Biochemist: The target is an anti-sigma factor antagonist family protein from Candidatus Sulfopaludibacter, possibly just one domain: MSNTTITRKDHQAIVQPAGDVVAAQVPELRSALRGAIAEGAREMTLDFSRVRMVDSTGLGLLISAHNSVRKAGGCLSVIHASREILELFQSMRIHQHFSVAGDPAEER

The starting binder is a nanobody, numbered sequentially: QVQLVESGGGLVQPGGSLRLSCAASGFTFSKYFMNWYRQVPGQGLEWVTSIDPDGSTYYADSVKGRFTVSRDNPKSTVSLQMNSLKPEDTGVYYCMADNWDEPDFEHWGQGTQVTVSS

This is the structural model for those sequences.
């Protein structure tokens, strides 16, 4: 299933997973992220509009992606995270490693 | 052949300390991000800490200030000093190496048991 959406412009990439970032989806998402970095993406934005859950395997992927983008001289961020995901990331302090933002309505 | 071998686990009382070690072979260690994960009983795998090739470190907030990760590239080892241990630190600790530039991009160790109990 190749439902991850990637938008590229110069050194920027916006990657939108088609659904939850969980073990079953990690291989496809990892492949998409690795490809974007190999093609020159350095400002990587993960759009979580369609993501309702991130399991611990998904968290590991996000750390690996962050490390890989930083190695290439870039940065990773997450946008449109649901309130549940923002709370998860805050409780685990993931947001201290890379930027995580929700929708204005979800942040209320 | 790639190998990651963890050691240093054991039984310790709350407030105690342990030092874990991970010996790596079969790949170019200095090019890999090194990670520690833990499997807590009844829960999924939890990221604990990472250290990149240049020595920059990242910690889960639950361990920040108590755990220190380090690496020795010439000896192909990564270490985790765990101080002020709490019962919630109990679990199997895994060493993981990743480098997304390689086709075989991640390698996992077998794990070492850490038990914090009075």
């Amino acid at each position: 299933m190749s439902n991850t959406t990637i938008t590229r412009k110069d050194h920027q990439a916006i990657v939108q997973p088609a659904g939850d970032v969980v073990a079953a989806q990690v291989p496809e998402l990892r492949s998409a992220l690795r490809g974007a970095i190999a093609e020159g993406a350095r400002e990587m934005t993960l759009d979580f509009s369609r993501v309702r859950m991130v399991d611990s395997t998904g968290l590991g992927l996000l750390i690996s992606a962050h490390n890989s983008v930083r190695k290439a001289g870039g940065c990773l961020s997450v946008i449109h995270a649901s309130r549940e995901i923002l709370e998860l990331f805050q409780s685990m302090r993931i947001h201290q490693h890379f930027s995580v933002a929700g929708d204005p309505a979800e942040e209320r | 052949q790639v190998q990651l071998v963890e050691s240093g686990g054991g039984l310790v009382q709350p407030g105690g300390s342990l030092r874990l070690s991970c010996a790596a072979s079969g790949f170019t260690f200095s090019k890999y991000f090194m990670n520690w994960y833990r499997q807590v009983p009844g829960q999924g795998l939890e990221w604990v800490t990472s250290i990149d090739p240049d020595g920059s470190t990242y910690y889960a907030d639950s361990v920040k200030g108590r755990f220190t990760v380090s690496r020795d590239n010439p000896k192909s080892t990564v270490s985790l000093q765990m101080n002020s241990l709490k019962p919630e630190d109990t679990g199997v600790y895994y060493c993981m190496a990743d480098n997304w530039d390689e086709p075989d991009f991640e390698h996992w160790g077998q794990g070492t048991q850490v038990t914090v109990s009075s």

Where does it sit?

Structural biologist: On a mostly helical face, with its W100 against target L33, I37, L61 and A65, near basic R30, R34 and K71. All structures and binding changes here are predictions, not laboratory measurements. Each mutant is compared with the parent, the best design so far.

Biochemist: Take Y to R at position 58 in CDR2 and D to W at 101 in CDR3. Y58 touches target H66 and H97; D101 pairs with target K71. Is this affinity-enhancing, affinity-reducing or neutral?

Structural biologist: Predicted neutral, so the parent stays. The pose shifts: R58 hydrogen-bonds to target N67 and H97 but approaches the like-charged R70, while W101 meets R34 and I37. Gains and losses may cancel.

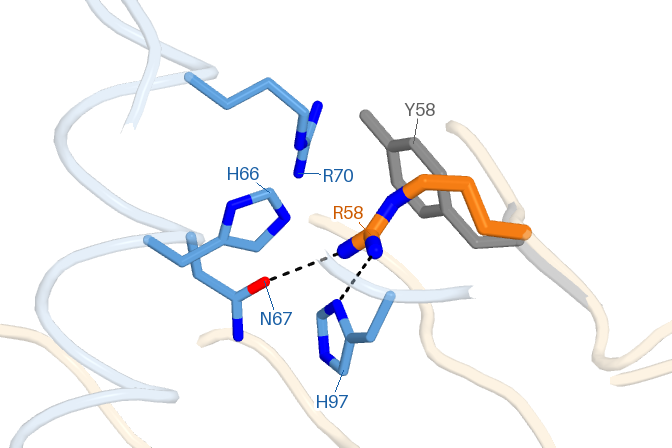
Position 58, Y (gray, overlaid on the new pose) to R (orange), with target H66, N67, R70 and H97 (blue). Dashes in these pictures mark polar contacts in a single prediction; the text follows the consensus of the predictions, so the two can differ.

Biochemist: In CDR2, P53 has no steady contact and S56 grazes target R70. Do P to D at 53 and S to E at 56 damage the interface?

Structural biologist: No, predicted binding improves greatly, making this the parent. D53 and the binder's existing D54 form salt bridges with target R70, and E56 hydrogen-bonds to H97. Acids probably suit this basic patch, though I cannot divide the credit.

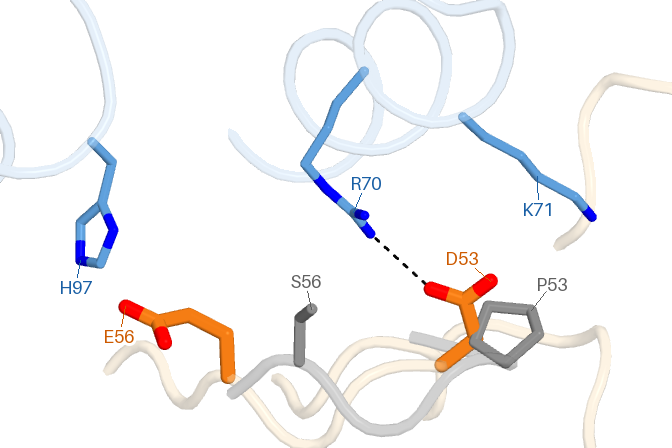
P to D at 53 and S to E at 56, with target R70, K71 and H97.

Biochemist: T57 in CDR2 brushes target H97; D98 in CDR3 hydrogen-bonds to target S64. Following T to I at 57 and D to L at 98, how does binding compare?

Structural biologist: It is predicted to be far worse. I57 remains marginal, L98 hardly reaches target S64, and binder D53 loses its salt bridge. I suspect the missing hydrogen bond to the serine.

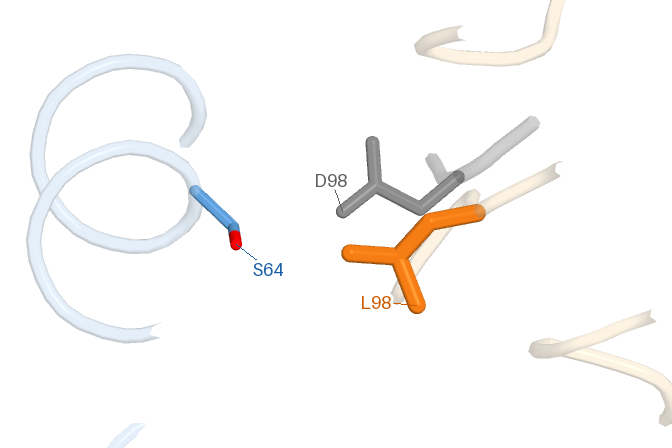
D to L at 98, with target S64.

Biochemist: F33 in CDR1 contacts target N67, S68 and K71; E56 bonds to target H97. My colleague thinks F to Y at 33 with E to D at 56 binds more poorly. True?

Structural biologist: The prediction agrees. Of those partners Y33 keeps only N67, and the shorter D56 scarcely reaches H97. Either could be responsible.

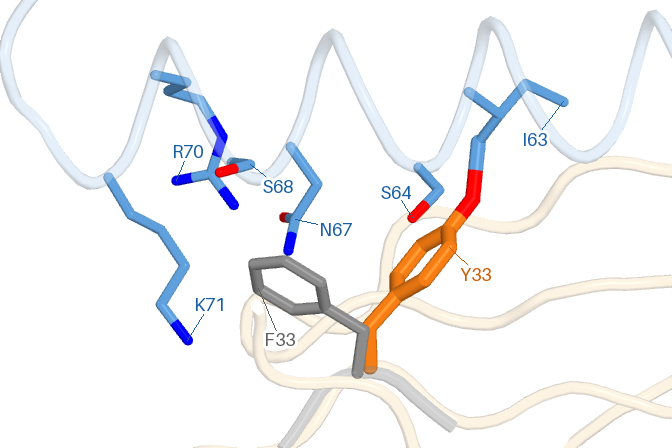
F to Y at 33, with target I63, S64, N67, S68, R70 and K71.

Biochemist: D54 pairs with target R70; Y58 lies along target I63, H66, N67 and H97. Classify D to L at 54 with Y to G at 58.

Structural biologist: Affinity-reducing, as modelled. L54 finds no steady partner and G58 only skims H97. Losing both a charge pair and a broad ring surface plausibly explains it.

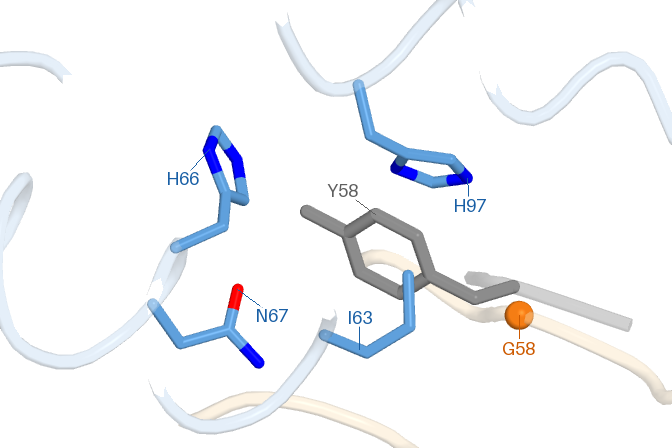
Y to G at 58, with target I63, H66, N67 and H97.

Biochemist: Does D to E at 98, the residue bonded to target S64, harm the interface?

Structural biologist: No, binding likely benefits, and this becomes the parent. E98 keeps that bond, while binder E106 loses its salt bridge to target R30. The contacts don't explain the gain; perhaps the longer acid reaches more comfortably.

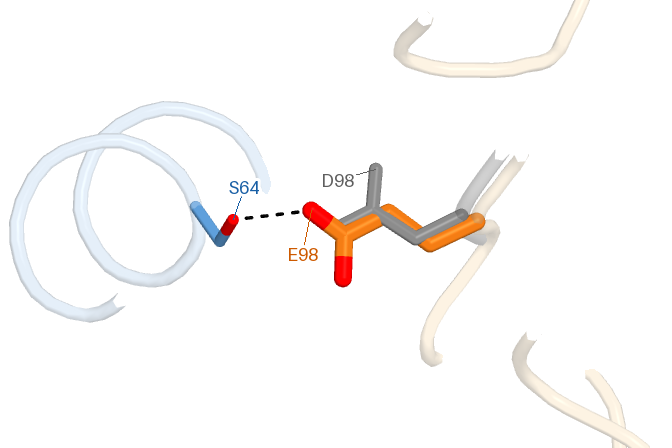
D to E at 98, with target S64.

Biochemist: F33 now touches target I63, S64 and N67; D52 in CDR2 pairs with target R70. How does F to S at 33 with D to W at 52 compare?

Structural biologist: Predicted binding is worse. S33 hydrogen-bonds to N67, and W52 spreads over I63, H66, N67 and R70. That apparently fails to replace the original ring and acid.

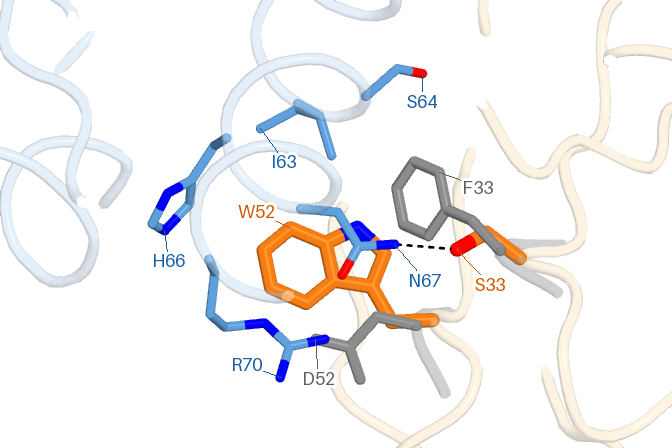
F to S at 33 and D to W at 52, with target I63, S64, H66, N67 and R70.

Biochemist: Would E to M at 98, target S64's bonding partner, weaken binding, as my colleague suspects?

Structural biologist: Yes, greatly, in the prediction. M98 touches S64 without hydrogen-bonding. Methionine is about as long as glutamate, so the carboxylate seems to matter more than reach alone.

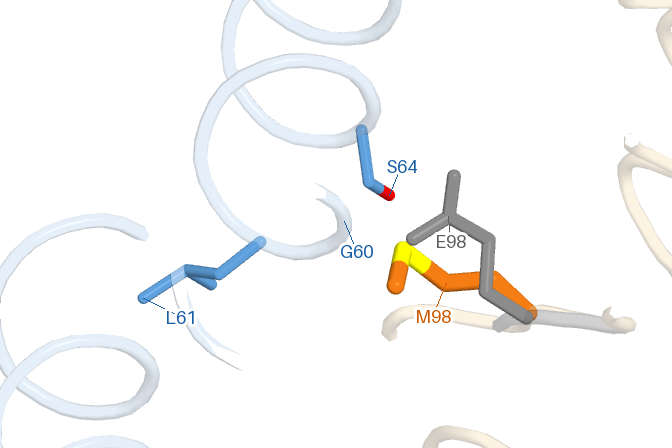
E to M at 98, overlaid on the new pose, with target G60, L61 and S64.

Biochemist: Y58 rests against target I63, H66 and H97. How would you classify Y to F there?

Structural biologist: Computationally neutral, and not kept. F58 retains those contacts, suggesting the hydroxyl is dispensable.

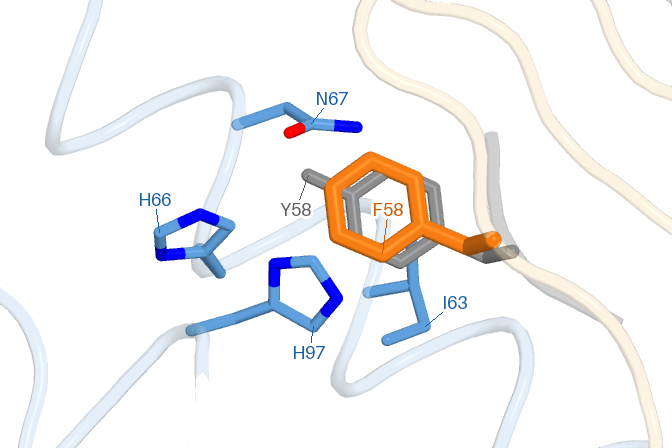
Y to F at 58, with target I63, H66, N67 and H97.

Biochemist: K31 in CDR1 makes a backbone hydrogen bond with target K71, and E98 bonds to target S64. Are K to Q at 31 and E to H at 98 damaging?

Structural biologist: Yes, binding likely suffers badly. Q31 preserves the backbone bond, but H98 merely leans on S64, again suggesting that 98 needs an acid.

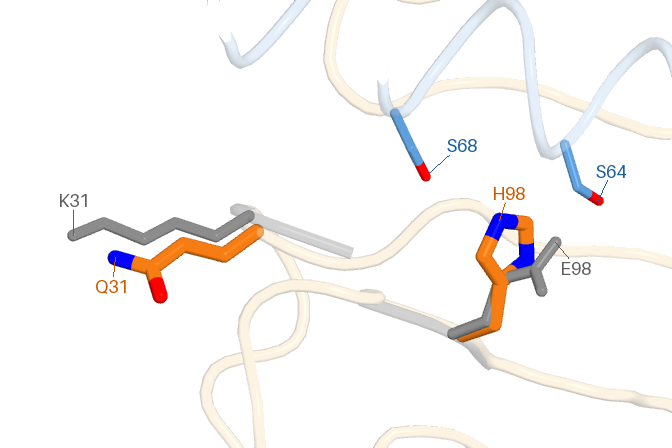
K to Q at 31 and E to H at 98, with target S64 and S68.

Biochemist: E56 now simply touches target H97. What follows from E to D at 56 alone?

Structural biologist: Comparable predicted binding, so the parent stands. D56 has no steady contact, so that touch seems expendable. This casts suspicion on Y33 in the earlier pair, although the parent differed.

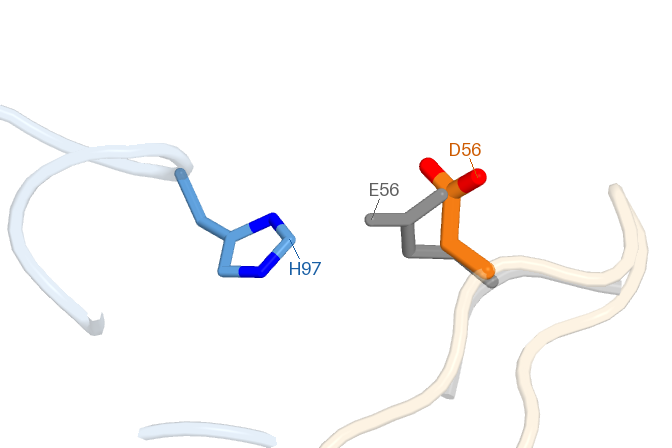
E to D at 56, with target H97.

Biochemist: E106 in CDR3 only grazes target R30. My colleague expects E to F at 106 to bind more poorly. Do you?

Structural biologist: Yes, far more poorly, as computed. The binder adopts a different pose, with F106 against target T57 and G60. The ring may favor an inferior arrangement.

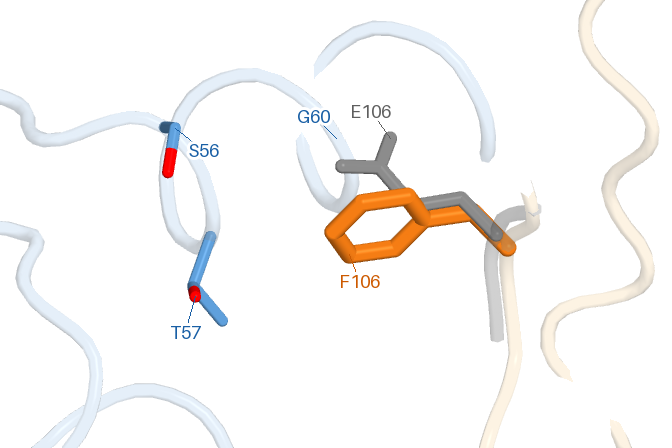
E to F at 106, overlaid on the new pose, with target S56, T57 and G60.

Biochemist: In CDR3, N99 hydrogen-bonds to target K71, and F105 lies against target R30 and R34. Classify N to Y at 99 with F to E at 105.

Structural biologist: Strongly affinity-reducing, by prediction. Y99 has no steady partner, E105 hardly meets R34, and binder W100 and E102 lose backbone bonds to R34. New salt bridges elsewhere apparently cannot compensate.

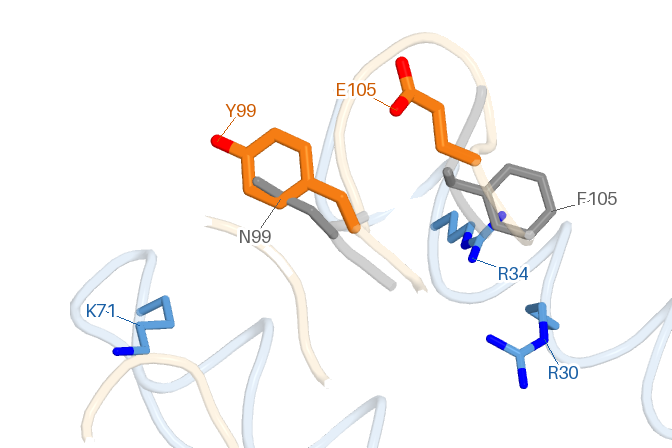
N to Y at 99 and F to E at 105, with target R30, R34 and K71.

Biochemist: Does K to L at 31, with its backbone bond to target K71, hurt?

Structural biologist: No, binding likely holds, and the parent stays. The bond survives, as one might expect when it doesn't use the binder's side chain.

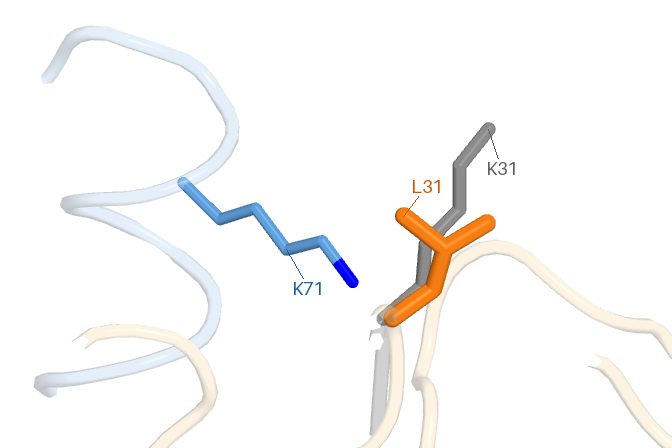
K to L at 31, with target K71.

Biochemist: F33 contacts target I63, S64 and N67; Y59 in CDR2 brushes target M92. How does binding compare after F to Q at 33 and Y to R at 59?

Structural biologist: It is predicted to be better, giving a new parent. Q33 both touches and hydrogen-bonds to N67, R59 remains peripheral, and binder K64 bonds to target S91's backbone. Glutamine may suit the polar N67, but neither mutation is isolated.

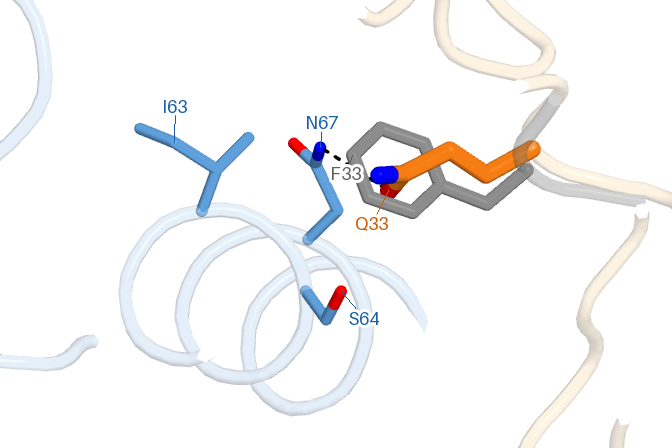
F to Q at 33, with target I63, S64 and N67.

Biochemist: N99 bonds to target K71; D101 now lacks a steady partner. Is my colleague right that N to L at 99 with D to P at 101 weakens binding?

Structural biologist: The prediction says so. P101 reaches target I37 and A38, but L99 cannot hydrogen-bond through its side chain, and binder D53 swaps target R70 for K71. The lost bond or a stiffer loop could be responsible.

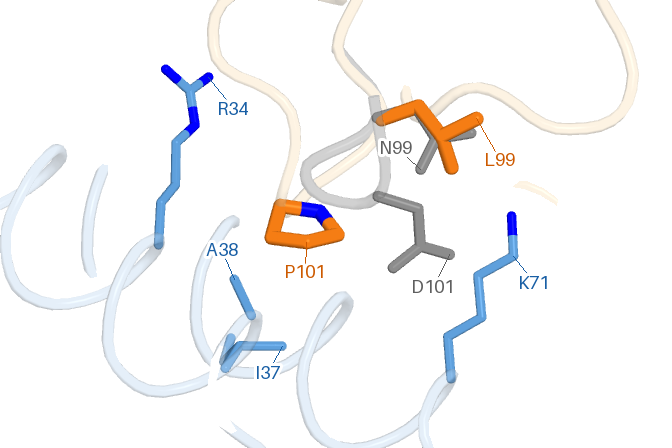
N to L at 99 and D to P at 101, overlaid on the new pose, with target R34, I37, A38 and K71.

Biochemist: D52 touches target N67 and pairs with R70. Where does D to N at 52 fall?

Structural biologist: Neutral in the model, and not carried forward. N52 trades the salt bridge for a hydrogen bond to N67. Binder D53 and D54 probably suffice for R70.

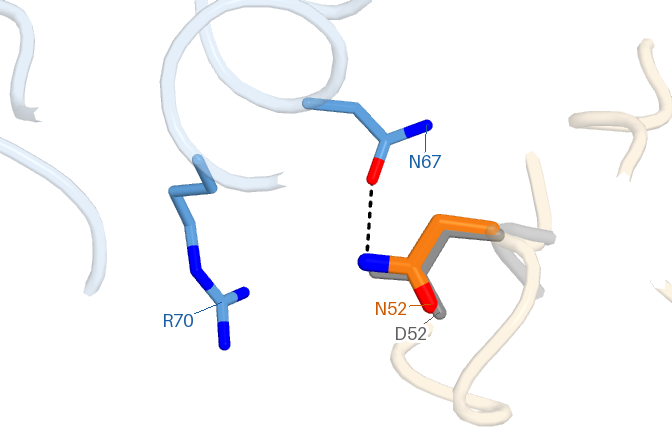
D to N at 52, with target N67 and R70.

Biochemist: Does F to K at 105, the ring against target R30 and R34, damage the interface?

Structural biologist: Yes, binding likely suffers. K105 makes no steady contact. A ring can lie flat against arginines, which neither this lysine nor the earlier glutamate appears to replace.

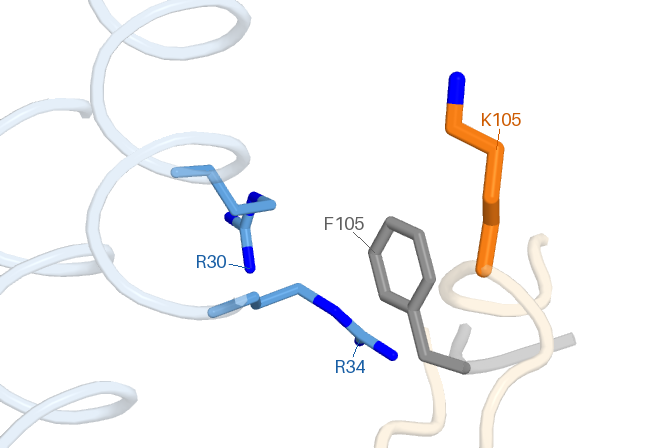
F to K at 105, with target R30 and R34.

Biochemist: Which design comes out best?

Structural biologist: The one carrying Q33, D53, E56, R59 and E98, with a confidently modelled interface and far better predicted binding than the start: QVQLVESGGGLVQPGGSLRLSCAASGFTFSKYQMNWYRQVPGQGLEWVTSIDDDGETYRADSVKGRFTVSRDNPKSTVSLQMNSLKPEDTGVYYCMAENWDEPDFEHWGQGTQVTVSS

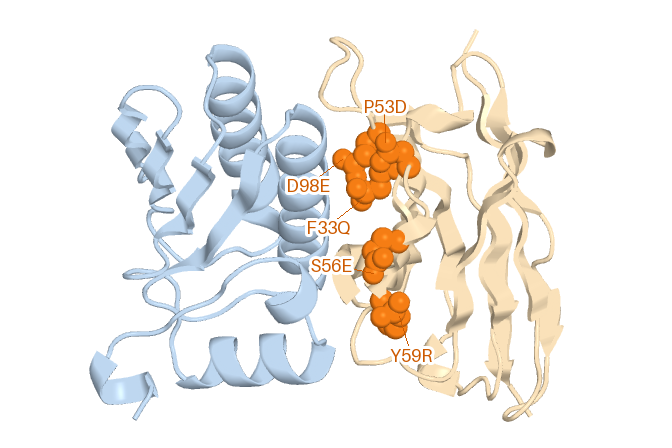
The final complex, target pale blue and binder pale orange, with side chains differing from the start as orange spheres.

Biochemist: So what does this target want?

Structural biologist: The predictions favor acids around binder positions 52 to 54 facing target R70, glutamate at 98 for S64, and polar amides at 33 and 99 for N67 and K71, though those amides are never tested alone. They favor rings at 58, against target I63 and H66, and at 105, against R30 and R34. Binder W100 and framework W47 supply broad hydrophobic contact, but neither is varied.

Binder position 31 tolerates change, 56 takes either acid, and 52 accepts asparagine. The predictions argue against removing the acid at 98, putting a charge at 105, or introducing phenylalanine at 106.